How does a binder grip a surface made largely of flexible methionines and small alanines, with charged residues scattered around them? It has to bury the greasy side chains while leaving the charges access to water or a partner. That is the problem posed by the NifU C-terminal domain-containing protein of Microbacterium, a NIF system FeS cluster assembly protein; the sequence here may be just one domain. The binder is a nanobody. All structures and outcomes below are model predictions, not experimental findings.

Target sequence: MQMMSSLIAEVDAALGGLRTALEAGGYGLSVDDVQPDGTVQLAVTAGSEACEECVMPDDMLVLMAERAISERGLALGGVQLRKDWPGK

Starting nanobody: QVKLEESGGGLVQAGRSLRLSCAASEHIRNFLFIGWFRQAPGKERESVAVIIGDDGYISYADSVKGRFTISRDNAKKTLYLQMNSLKPEDTAVYYCAALITDDGPYFSWGQGTQVTVSS

The predicted pose of the binder on its target:
């Protein structure tokens, strides 16, 4: 049974443009999970050279991710964001 | 690279209005978003009003809907935020920012303009 893995791949593909923009600032974007209720769990990671001014506020990142997913035709329940990097 | 500069902030009494301007150093043709953000003391920076890319969709924070209006004058390379019926909780440093895709994606943030709303 690979339905969740396939859906994760579809969400991952939908986020390609956003990922590219974040990578330009030194941040990574990955899909941790798509929950049974349709909630997408996203993780943002910071590389060693991440530019603090080169990342959008969390609420904007969530909004952009939700719109990208919706534009790909995926009717999911929303986005929750986890940030995974050490303190400054 | 495009630079953004905010103006129009100040001290104003609750219930009054302010109009913020954000001047771009160059014409911005393509962006993932352009908009207004704010940061109150002790809080994280939050979106206020944002124009999102291709279809020009506008998102407002729930706390400002009906009171704030974002607009753009491409000929003047200027983004505006009209802030009506201001409340003390609107007190913050206001930033304009864009995720510009001309010549590859990059962020540009302004330096911020202080808005203080007194009772």
């Amino acid at each position: 049974m690979q339905m969740m893995s396939s859906l994760i791949a579809e969400v991952d593909a939908a986020l390609g443009g956003l990922r590219t923009a974040l990578e330009a600032g030194g941040y990574g974007l990955s899909v941790d999970d798509v929950q049974p209720d349709g909630t997408v769990q996203l993780a943002v990671t910071a590389g060693s050279e991440a530019c603090e001014e080169c990342v959008m506020p969390d609420d904007m990142l969530v909004l952009m991710a939700e719109r990208a997913i919706s534009e790909r035709g995926l009717a999911l329940g929303g986005v929750q964001l986890r940030k995974d990097w050490p303190g400054k | 690279q495009v630079k953004l500069e905010e103006s129009g902030g100040g001290l104003v009494q609750a219930g009054r209005s302010l109009r913020l301007s954000c001047a771009a150093s160059e014409h911005i043709r393509n962006f993932l978003f352009i908009g207004w953000f704010r940061q109150a003391p002790g809080k994280e920076r939050e979106s206020v009003a944002v124009i999102i890319g291709d279809d020009g969709y506008i998102s407002y924070a729930d706390s400002v809907k009906g009171r704030f209006t974002i607009s753009r004058d491409n000929a003047k390379k200027t983004l505006y935020l009209q802030m009506n019926s201001l409340k003390p909780e609107d007190t913050a440093v206001y930033y304009c920012a864009a995720l510009i895709t001309d010549d590859g994606p990059y962020f540009s943030w302004g330096q911020g303009t202080q808005v203080t709303v007194s009772s």

Residues are numbered sequentially along each chain, without an antibody numbering scheme. The site combines helical target residues (Gly17 to Ala24 and Asp59 to Glu71) with a loop from Glu53 to Pro57. Every substitution is in the nanobody, and each mutant is built on and compared with the baseline, the best design so far.

## Mutant 1: CDR2 and CDR3

Q: What does Asp55→Trp/Pro105→Ser/Phe107→Val do?

A: It comes out behind in the prediction, with no reliable pose. In the baseline, Asp55 forms a salt bridge with target Arg67, Pro105 rests on target Thr20 and Ala21, and Phe107 covers target Cys54, Val55 and Met56. Removing a charge and trimming nonpolar surface could both be costly, but the effects cannot be separated.

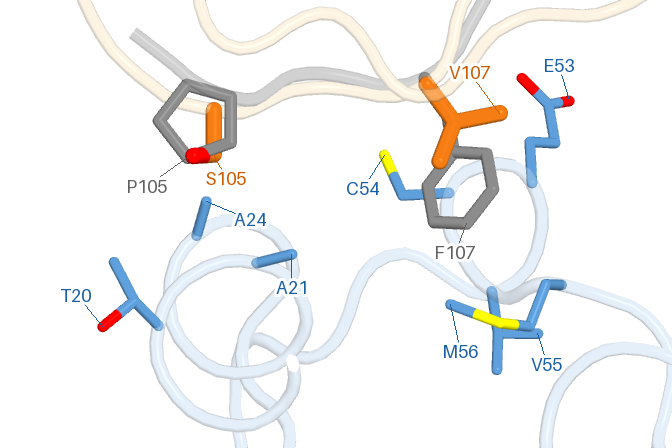
Phe107→Val and Pro105→Ser near target Thr20, Ala21 and Glu53 to Met56, with old side chains gray, new ones orange and target residues blue. Only one of the repeated predictions is pictured each time, with dashes for its possible hydrogen bonds; the description keeps to bonds found in a majority of the models.

## Mutant 2: all three CDRs

Q: How does Leu32→Glu/Tyr57→Ser/Asp102→Glu fare?

A: It ranks about level with the baseline. Leu32 lies against target Met64 and Tyr57 against target Arg67, while their replacements only graze those partners. Position 102 has no lasting contact either way. The weakened contacts appear dispensable here.

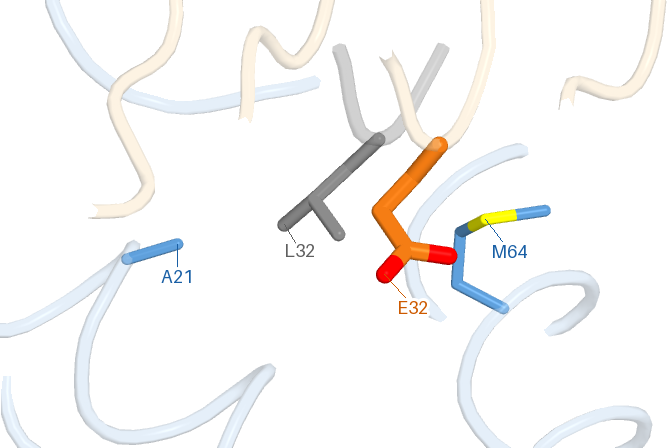
Leu32→Glu with target Ala21 and Met64.

## Mutant 3: positions 32, 55 and 105

Q: What about Leu32→Glu/Asp55→Glu/Pro105→Thr?

A: The prediction hardly moves. Glu32 again skims target Met64, the longer Glu55 drops the salt bridge to target Arg67, and Thr105 keeps target Ala21 but not Thr20. Nanobody Trp109 also loses its hydrogen bond to the backbone of target Glu53. The contacts do not explain why these losses are tolerated.

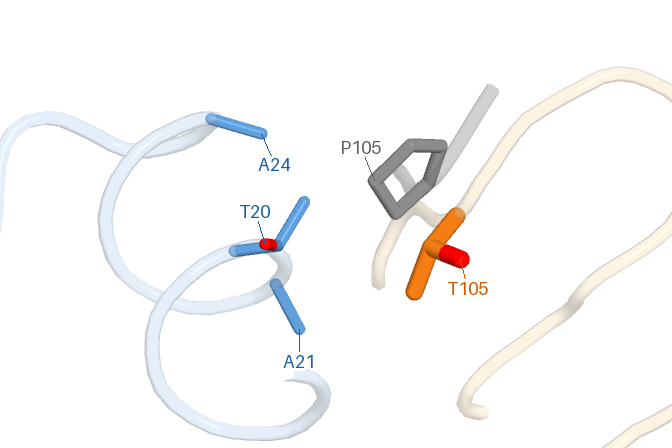
Pro105→Thr with target Thr20, Ala21 and Ala24.

## Mutant 4: valine in CDR2

Q: Does Tyr57→Val alone matter?

A: No real change is expected. The tyrosine ring lies along target Arg67, whereas the short valine has no steady partner. Nanobody Glu44 also ceases to sit near the like-charged target Asp58, which might offset a small loss.

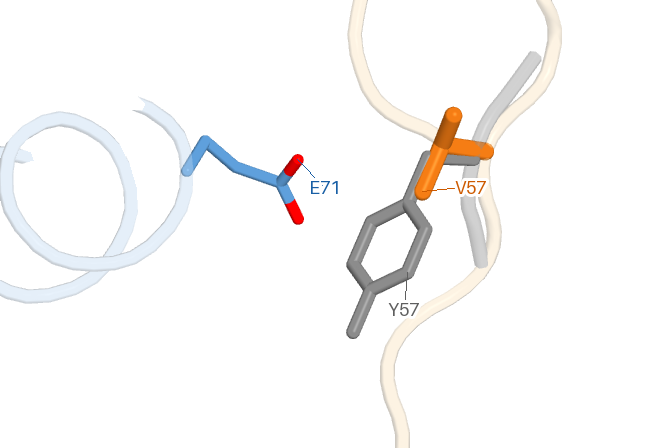
Tyr57→Val with target Glu71, the old binder laid onto the new pose.

## Mutant 5: serine in CDR2

Q: And Tyr57→Ser on its own?

A: This too ranks level. The small, polar serine only brushes target Arg67, suggesting that the ring contributes little in this baseline.

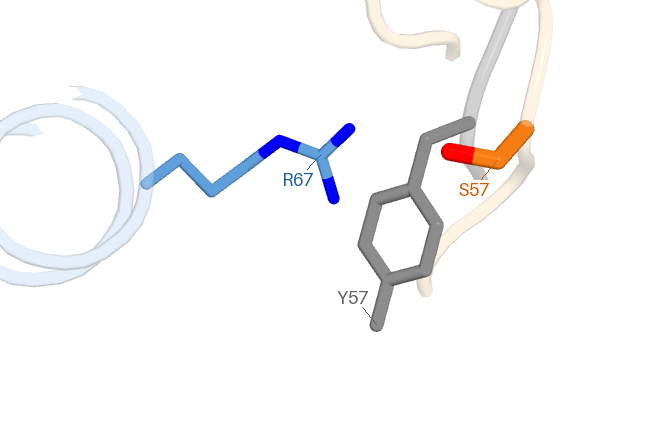
Tyr57→Ser with target Arg67.

## Mutant 6: CDR1 and CDR2

Q: What follows from Leu32→Val/Tyr57→Trp?

A: The pair is expected to hurt, and no dependable pose emerges. Valine offers less reach than leucine toward target Met64, and tryptophan adds bulk where tyrosine meets target Arg67. Since weaker contact at 32 is tolerated in other mutants, crowding at 57 is a plausible but unproven cause.

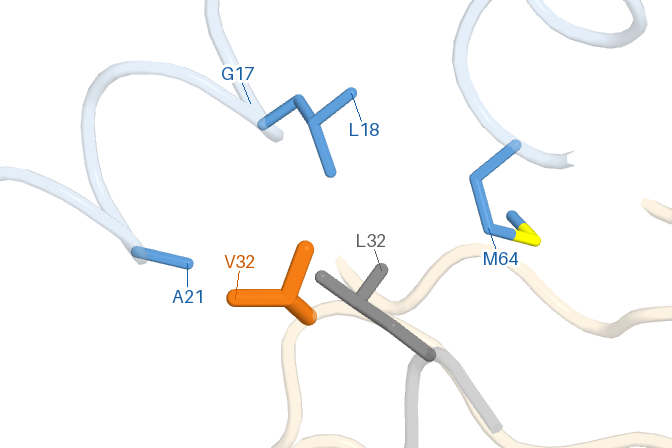
Leu32→Val with target Gly17, Leu18, Ala21 and Met64.

## Mutant 7: aspartate in CDR2

Q: What does a negative charge do in Tyr57→Asp?

A: It leaves the ranking essentially unchanged. Asp57 swaps ring packing for a salt bridge with target Arg67. Charges pay to shed their water when they pair, which may be why the new bond brings no predicted gain.

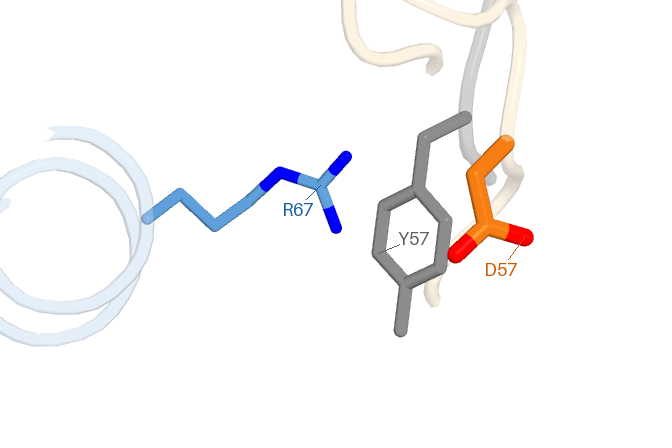
Tyr57→Asp with target Arg67.

## Mutant 8: aliphatic side chains

Q: How does Leu32→Ile/Phe33→Leu/Phe107→Leu compare?

A: It is roughly even in the prediction, although the pose shifts. Ile32 makes only glancing contact with target Met64. Phe33 spans target Met56, Met60 and Met64; Leu33 lets go of Met56, which becomes the sole partner of Leu107. Nanobody Leu99 moves from target Ala21 to Met64, and Pro105 gains target Leu22 and Gly25, so repacking may compensate.

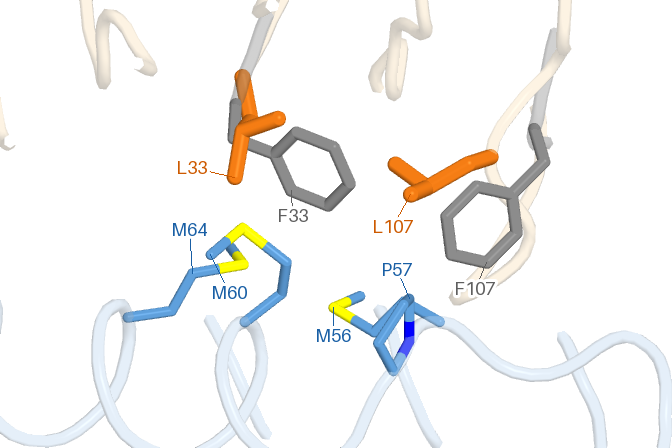
Phe107→Leu and Phe33→Leu with target Met56, Pro57, Met60 and Met64, the old binder laid onto the new pose.

## Mutant 9: neighbors in CDR1

Q: What happens with Leu32→Arg/Phe33→Val?

A: It ranks neither higher nor lower, again with a shifted pose. Arg32 still packs against target Met64, presumably through its hydrocarbon stem, while Val33 keeps target Met60 and Met64 but misses Met56. Nanobody Ile52 leaves target Arg67 and Pro105 picks up target Leu22 and Gly25, apparently an even trade.

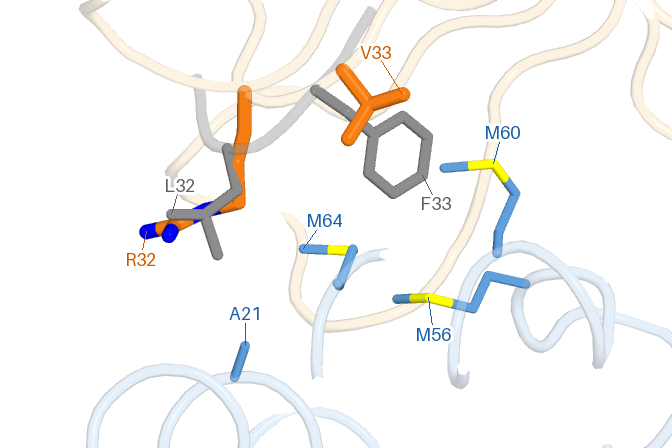
Phe33→Val and Leu32→Arg with target Ala21, Met56, Met60 and Met64.

## Mutant 10: positions 33 and 57

Q: Where does Phe33→Leu/Tyr57→Glu land?

A: It ranks lower, and its pose is uncertain. The substitutions remove the rings facing the target's methionines and Arg67. Leu33 is tolerated in mutant 8, as is an acid at 57 in mutant 7, so the cause may be the combination or glutamate's extra length.

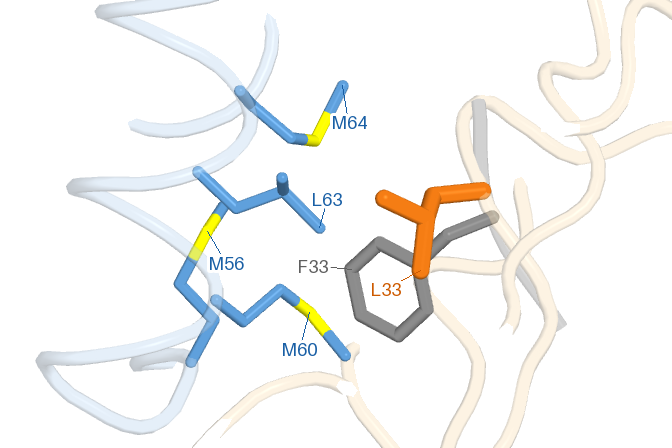
Phe33→Leu with target Met56, Met60, Leu63 and Met64.

## Mutant 11: positions 52, 105 and 107

Q: What is predicted for Ile52→Leu/Pro105→Trp/Phe107→Leu?

A: It comes out ahead and becomes the baseline. Leu52 keeps target Leu63 and Arg67 but releases Met60. Trp105 reaches target Gly17 and Leu18 in place of Thr20 and Ala21, and Leu107 holds target Val55 and Met56 without Cys54. Nanobody Glu44 also leaves the like-charged target Asp58. The fit may be better overall, but this mutant cannot single out a substitution.

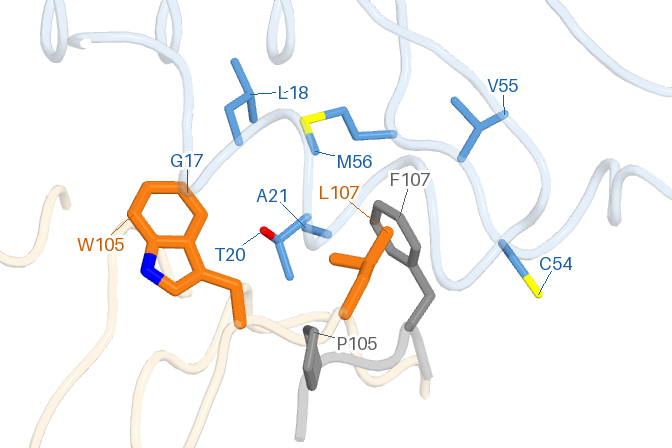
Phe107→Leu and Pro105→Trp with target Gly17, Leu18, Thr20, Ala21 and Cys54 to Met56.

## Mutant 12: CDR1 and CDR3

Q: How does the new baseline take Phe33→His/Leu99→Ile?

A: It falls far behind in the prediction, without a trustworthy pose. Phe33 sits among target Met56, Met60 and Met64, and Leu99 now also meets Met64. A polar histidine probably suits that greasy patch poorly, though isoleucine's different branching could contribute.

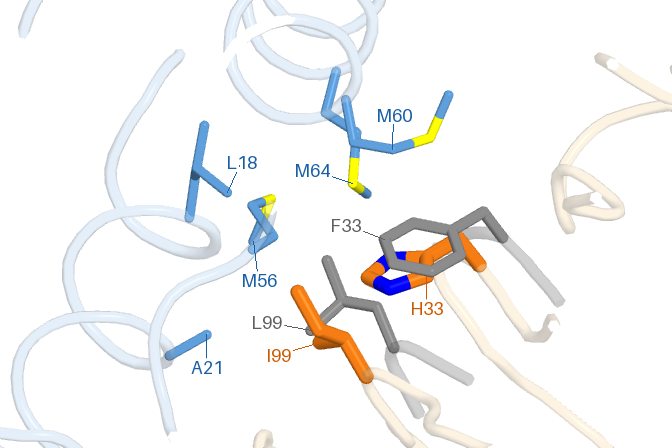
Phe33→His and Leu99→Ile with target Leu18, Ala21, Met56, Met60 and Met64.

## Mutant 13: glycine in CDR2

Q: What is the effect of Asp55→Gly?

A: It is expected to hurt greatly, and the model finds no convincing pose. Glycine removes the salt bridge to target Arg67. Yet mutant 3 loses that bridge without penalty on the earlier baseline, so losing the negative charge altogether, or loosening the loop, may matter more.

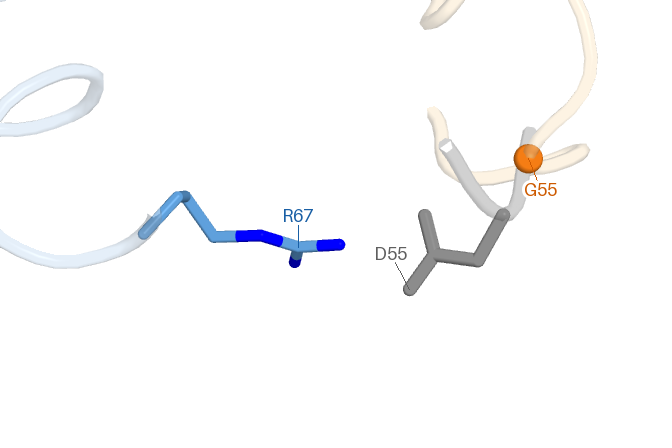
Asp55→Gly with target Arg67, the mutant laid onto the earlier design's pose.

## Mutant 14: a ring at 52

Q: What does Leu52→Phe change?

A: The mutant ranks higher, so Phe52 is carried forward. The ring reaches target Met60 while keeping Leu63 and Arg67, plausibly filling this stretch of helix better than leucine. Nanobody Ser47 regains a backbone hydrogen bond to target Asp59, and Tyr57 and Leu99 return to target Arg67 and Ala21, respectively, though Trp105 leaves target Leu18.

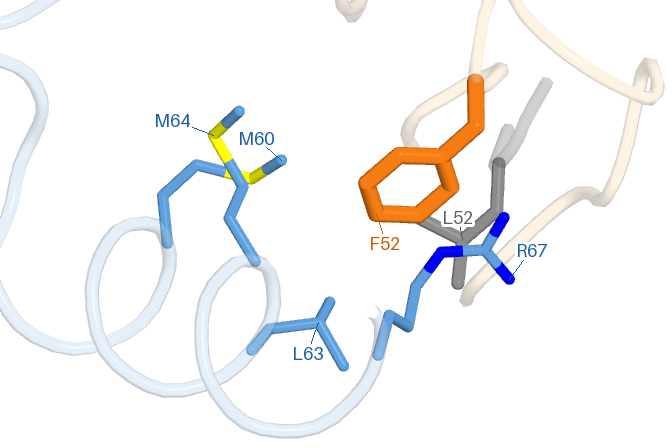
Leu52→Phe with target Met60, Leu63, Met64 and Arg67.

## Mutant 15: a ring at 32

Q: What about the same exchange in CDR1, Leu32→Phe?

A: It ranks much lower. Phe32 adds target Ala68 to Met64, and new hydrogen bonds reach the backbone of the target loop. However, nanobody Phe33 loses target Met56, Ser47 its backbone bond to target Asp59, and Leu99 its contact with target Ala21. The larger side chain may wedge the interface out of its better fit.

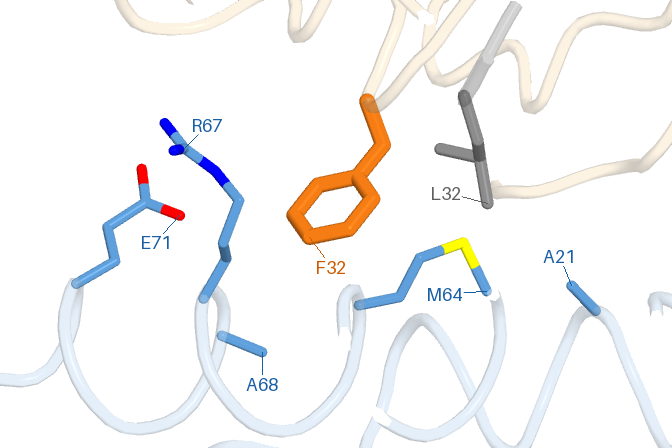
Leu32→Phe with target Ala21, Met64, Arg67, Ala68 and Glu71.

## Mutant 16: the end of CDR2

Q: How does Ser59→Val fare?

A: The prediction puts it far behind. Serine and valine alike only skim target Leu63. Nanobody Phe52, however, trades target Leu63 for Met64, and Tyr57 comes off target Arg67. The branched valine may disturb neighboring CDR2 residues while adding little packing of its own.

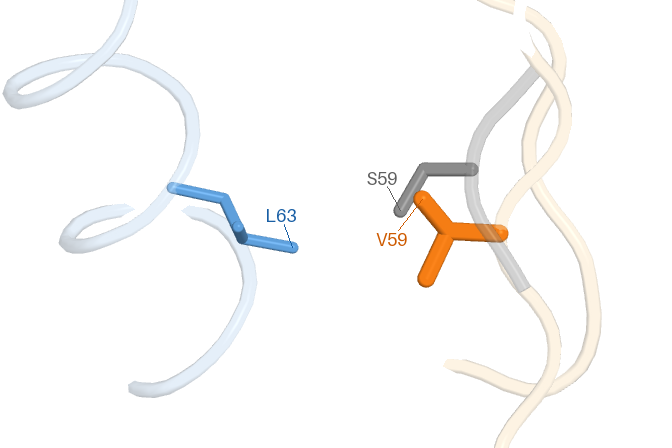
Ser59→Val with target Leu63.

## Mutant 17: position 107

Q: What does restoring the original residue, Leu107→Phe, do?

A: It is expected to hurt badly. Both residues cover target Cys54, Val55 and Met56 in this setting, and nanobody Phe52 even gains target Met64, so the contacts do not explain the drop. The single substitution does show that the prediction prefers leucine in this baseline.

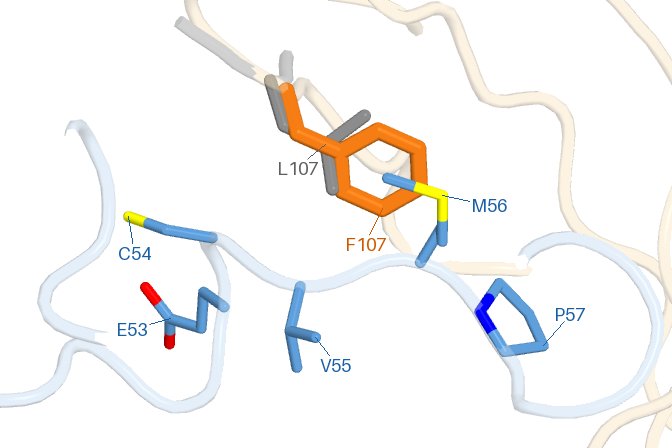
Leu107→Phe with the target loop from Glu53 to Pro57.

## Mutant 18: positions 33 and 52

Q: What comes of Phe33→Tyr/Phe52→Met?

A: It ranks far below the baseline. Tyr33 keeps target Met56, Met60 and Met64 but brings a hydroxyl to a nonpolar patch. The flexible Met52 retains only target Arg67, giving up Met60 and Leu63. Either change could be responsible.

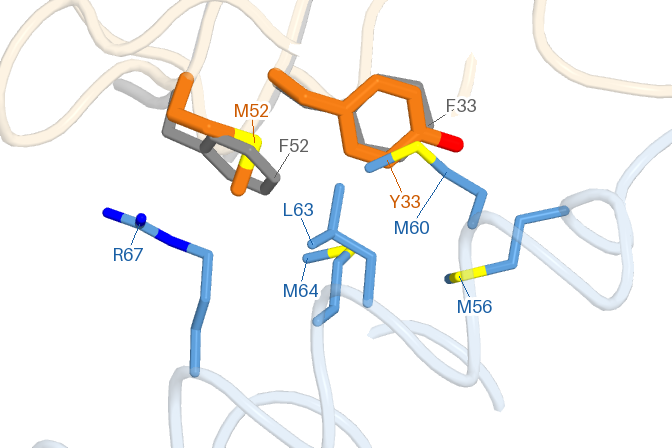
Phe52→Met and Phe33→Tyr with target Met56, Met60, Leu63, Met64 and Arg67.

## Mutant 19: prolines in CDR2 and CDR3

Q: What happens with Val50→Pro/Trp105→Pro?

A: This pair comes out ahead in the prediction and is kept. Pro50 meets target Met60 just as valine does. The restored Pro105 keeps target Thr20 and Ala21 but gives up Gly17. With no added contact, backbone stiffening is a possible reason, though neither proline can be credited alone.

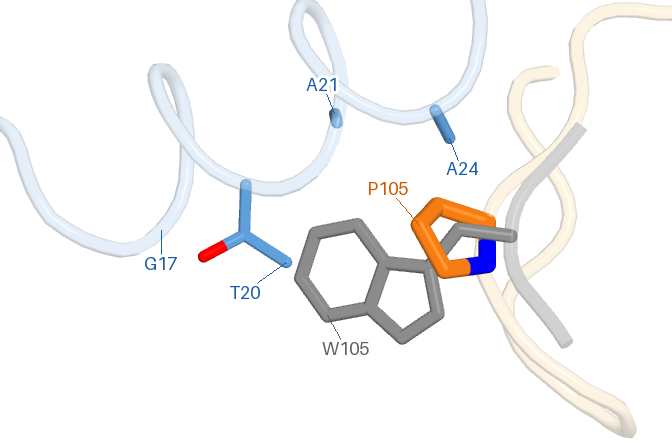
Trp105→Pro with target Gly17, Thr20, Ala21 and Ala24.

## What the target wants

The best design is mutant 19, which differs from the start by Val50→Pro/Ile52→Phe/Phe107→Leu. It ranks far higher than the start, and its interface is predicted with confidence.

Final nanobody: QVKLEESGGGLVQAGRSLRLSCAASEHIRNFLFIGWFRQAPGKERESVAPIFGDDGYISYADSVKGRFTISRDNAKKTLYLQMNSLKPEDTAVYYCAALITDDGPYLSWGQGTQVTVSS

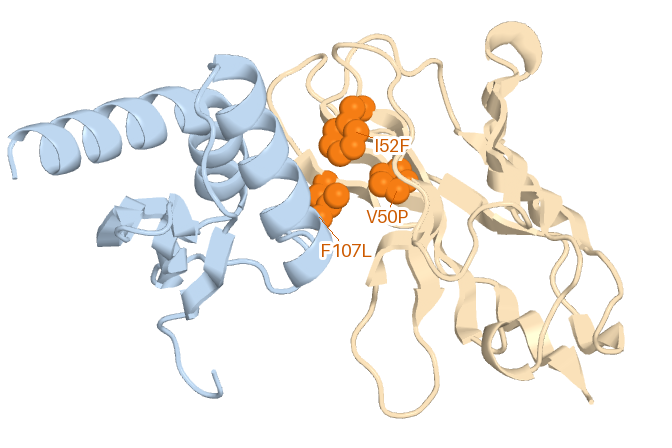
The final complex, with the target pale blue, the binder pale orange and side chains that differ from the start as orange spheres.

The predictions favor a nonpolar center over the target's methionines. Nanobody Phe33 spans target Met56, Met60 and Met64, with Phe37 and Pro50 also on Met60, and Phe52 extends across target Met60, Leu63 and Arg67. Leucine is preferred at 107, against the target loop, while Leu99 and the compact Pro105 cover target Ala21. Single substitutions support Phe52 and Leu107; the prolines are supported only as a pair.

Polar contacts frame this center. Nanobody Ser47 hydrogen-bonds to target Asp59, and Trp109 to the backbone of target Glu53. Nanobody Asp54 and Asp55 both pair with target Arg67, despite the nearby negative charge of target Glu71, and the predictions favor keeping an acid at 55. Position 57 accepts several smaller residues in the starting design.

The predictions disfavor phenylalanine at 32 or 107, glycine at 55 and valine at 59 in the baselines where they are tried. Polar rings at 33 are also suspect, although they appear only alongside other substitutions. Above all, the predictions favor side chains that fit together, since an added contact can displace more useful ones nearby.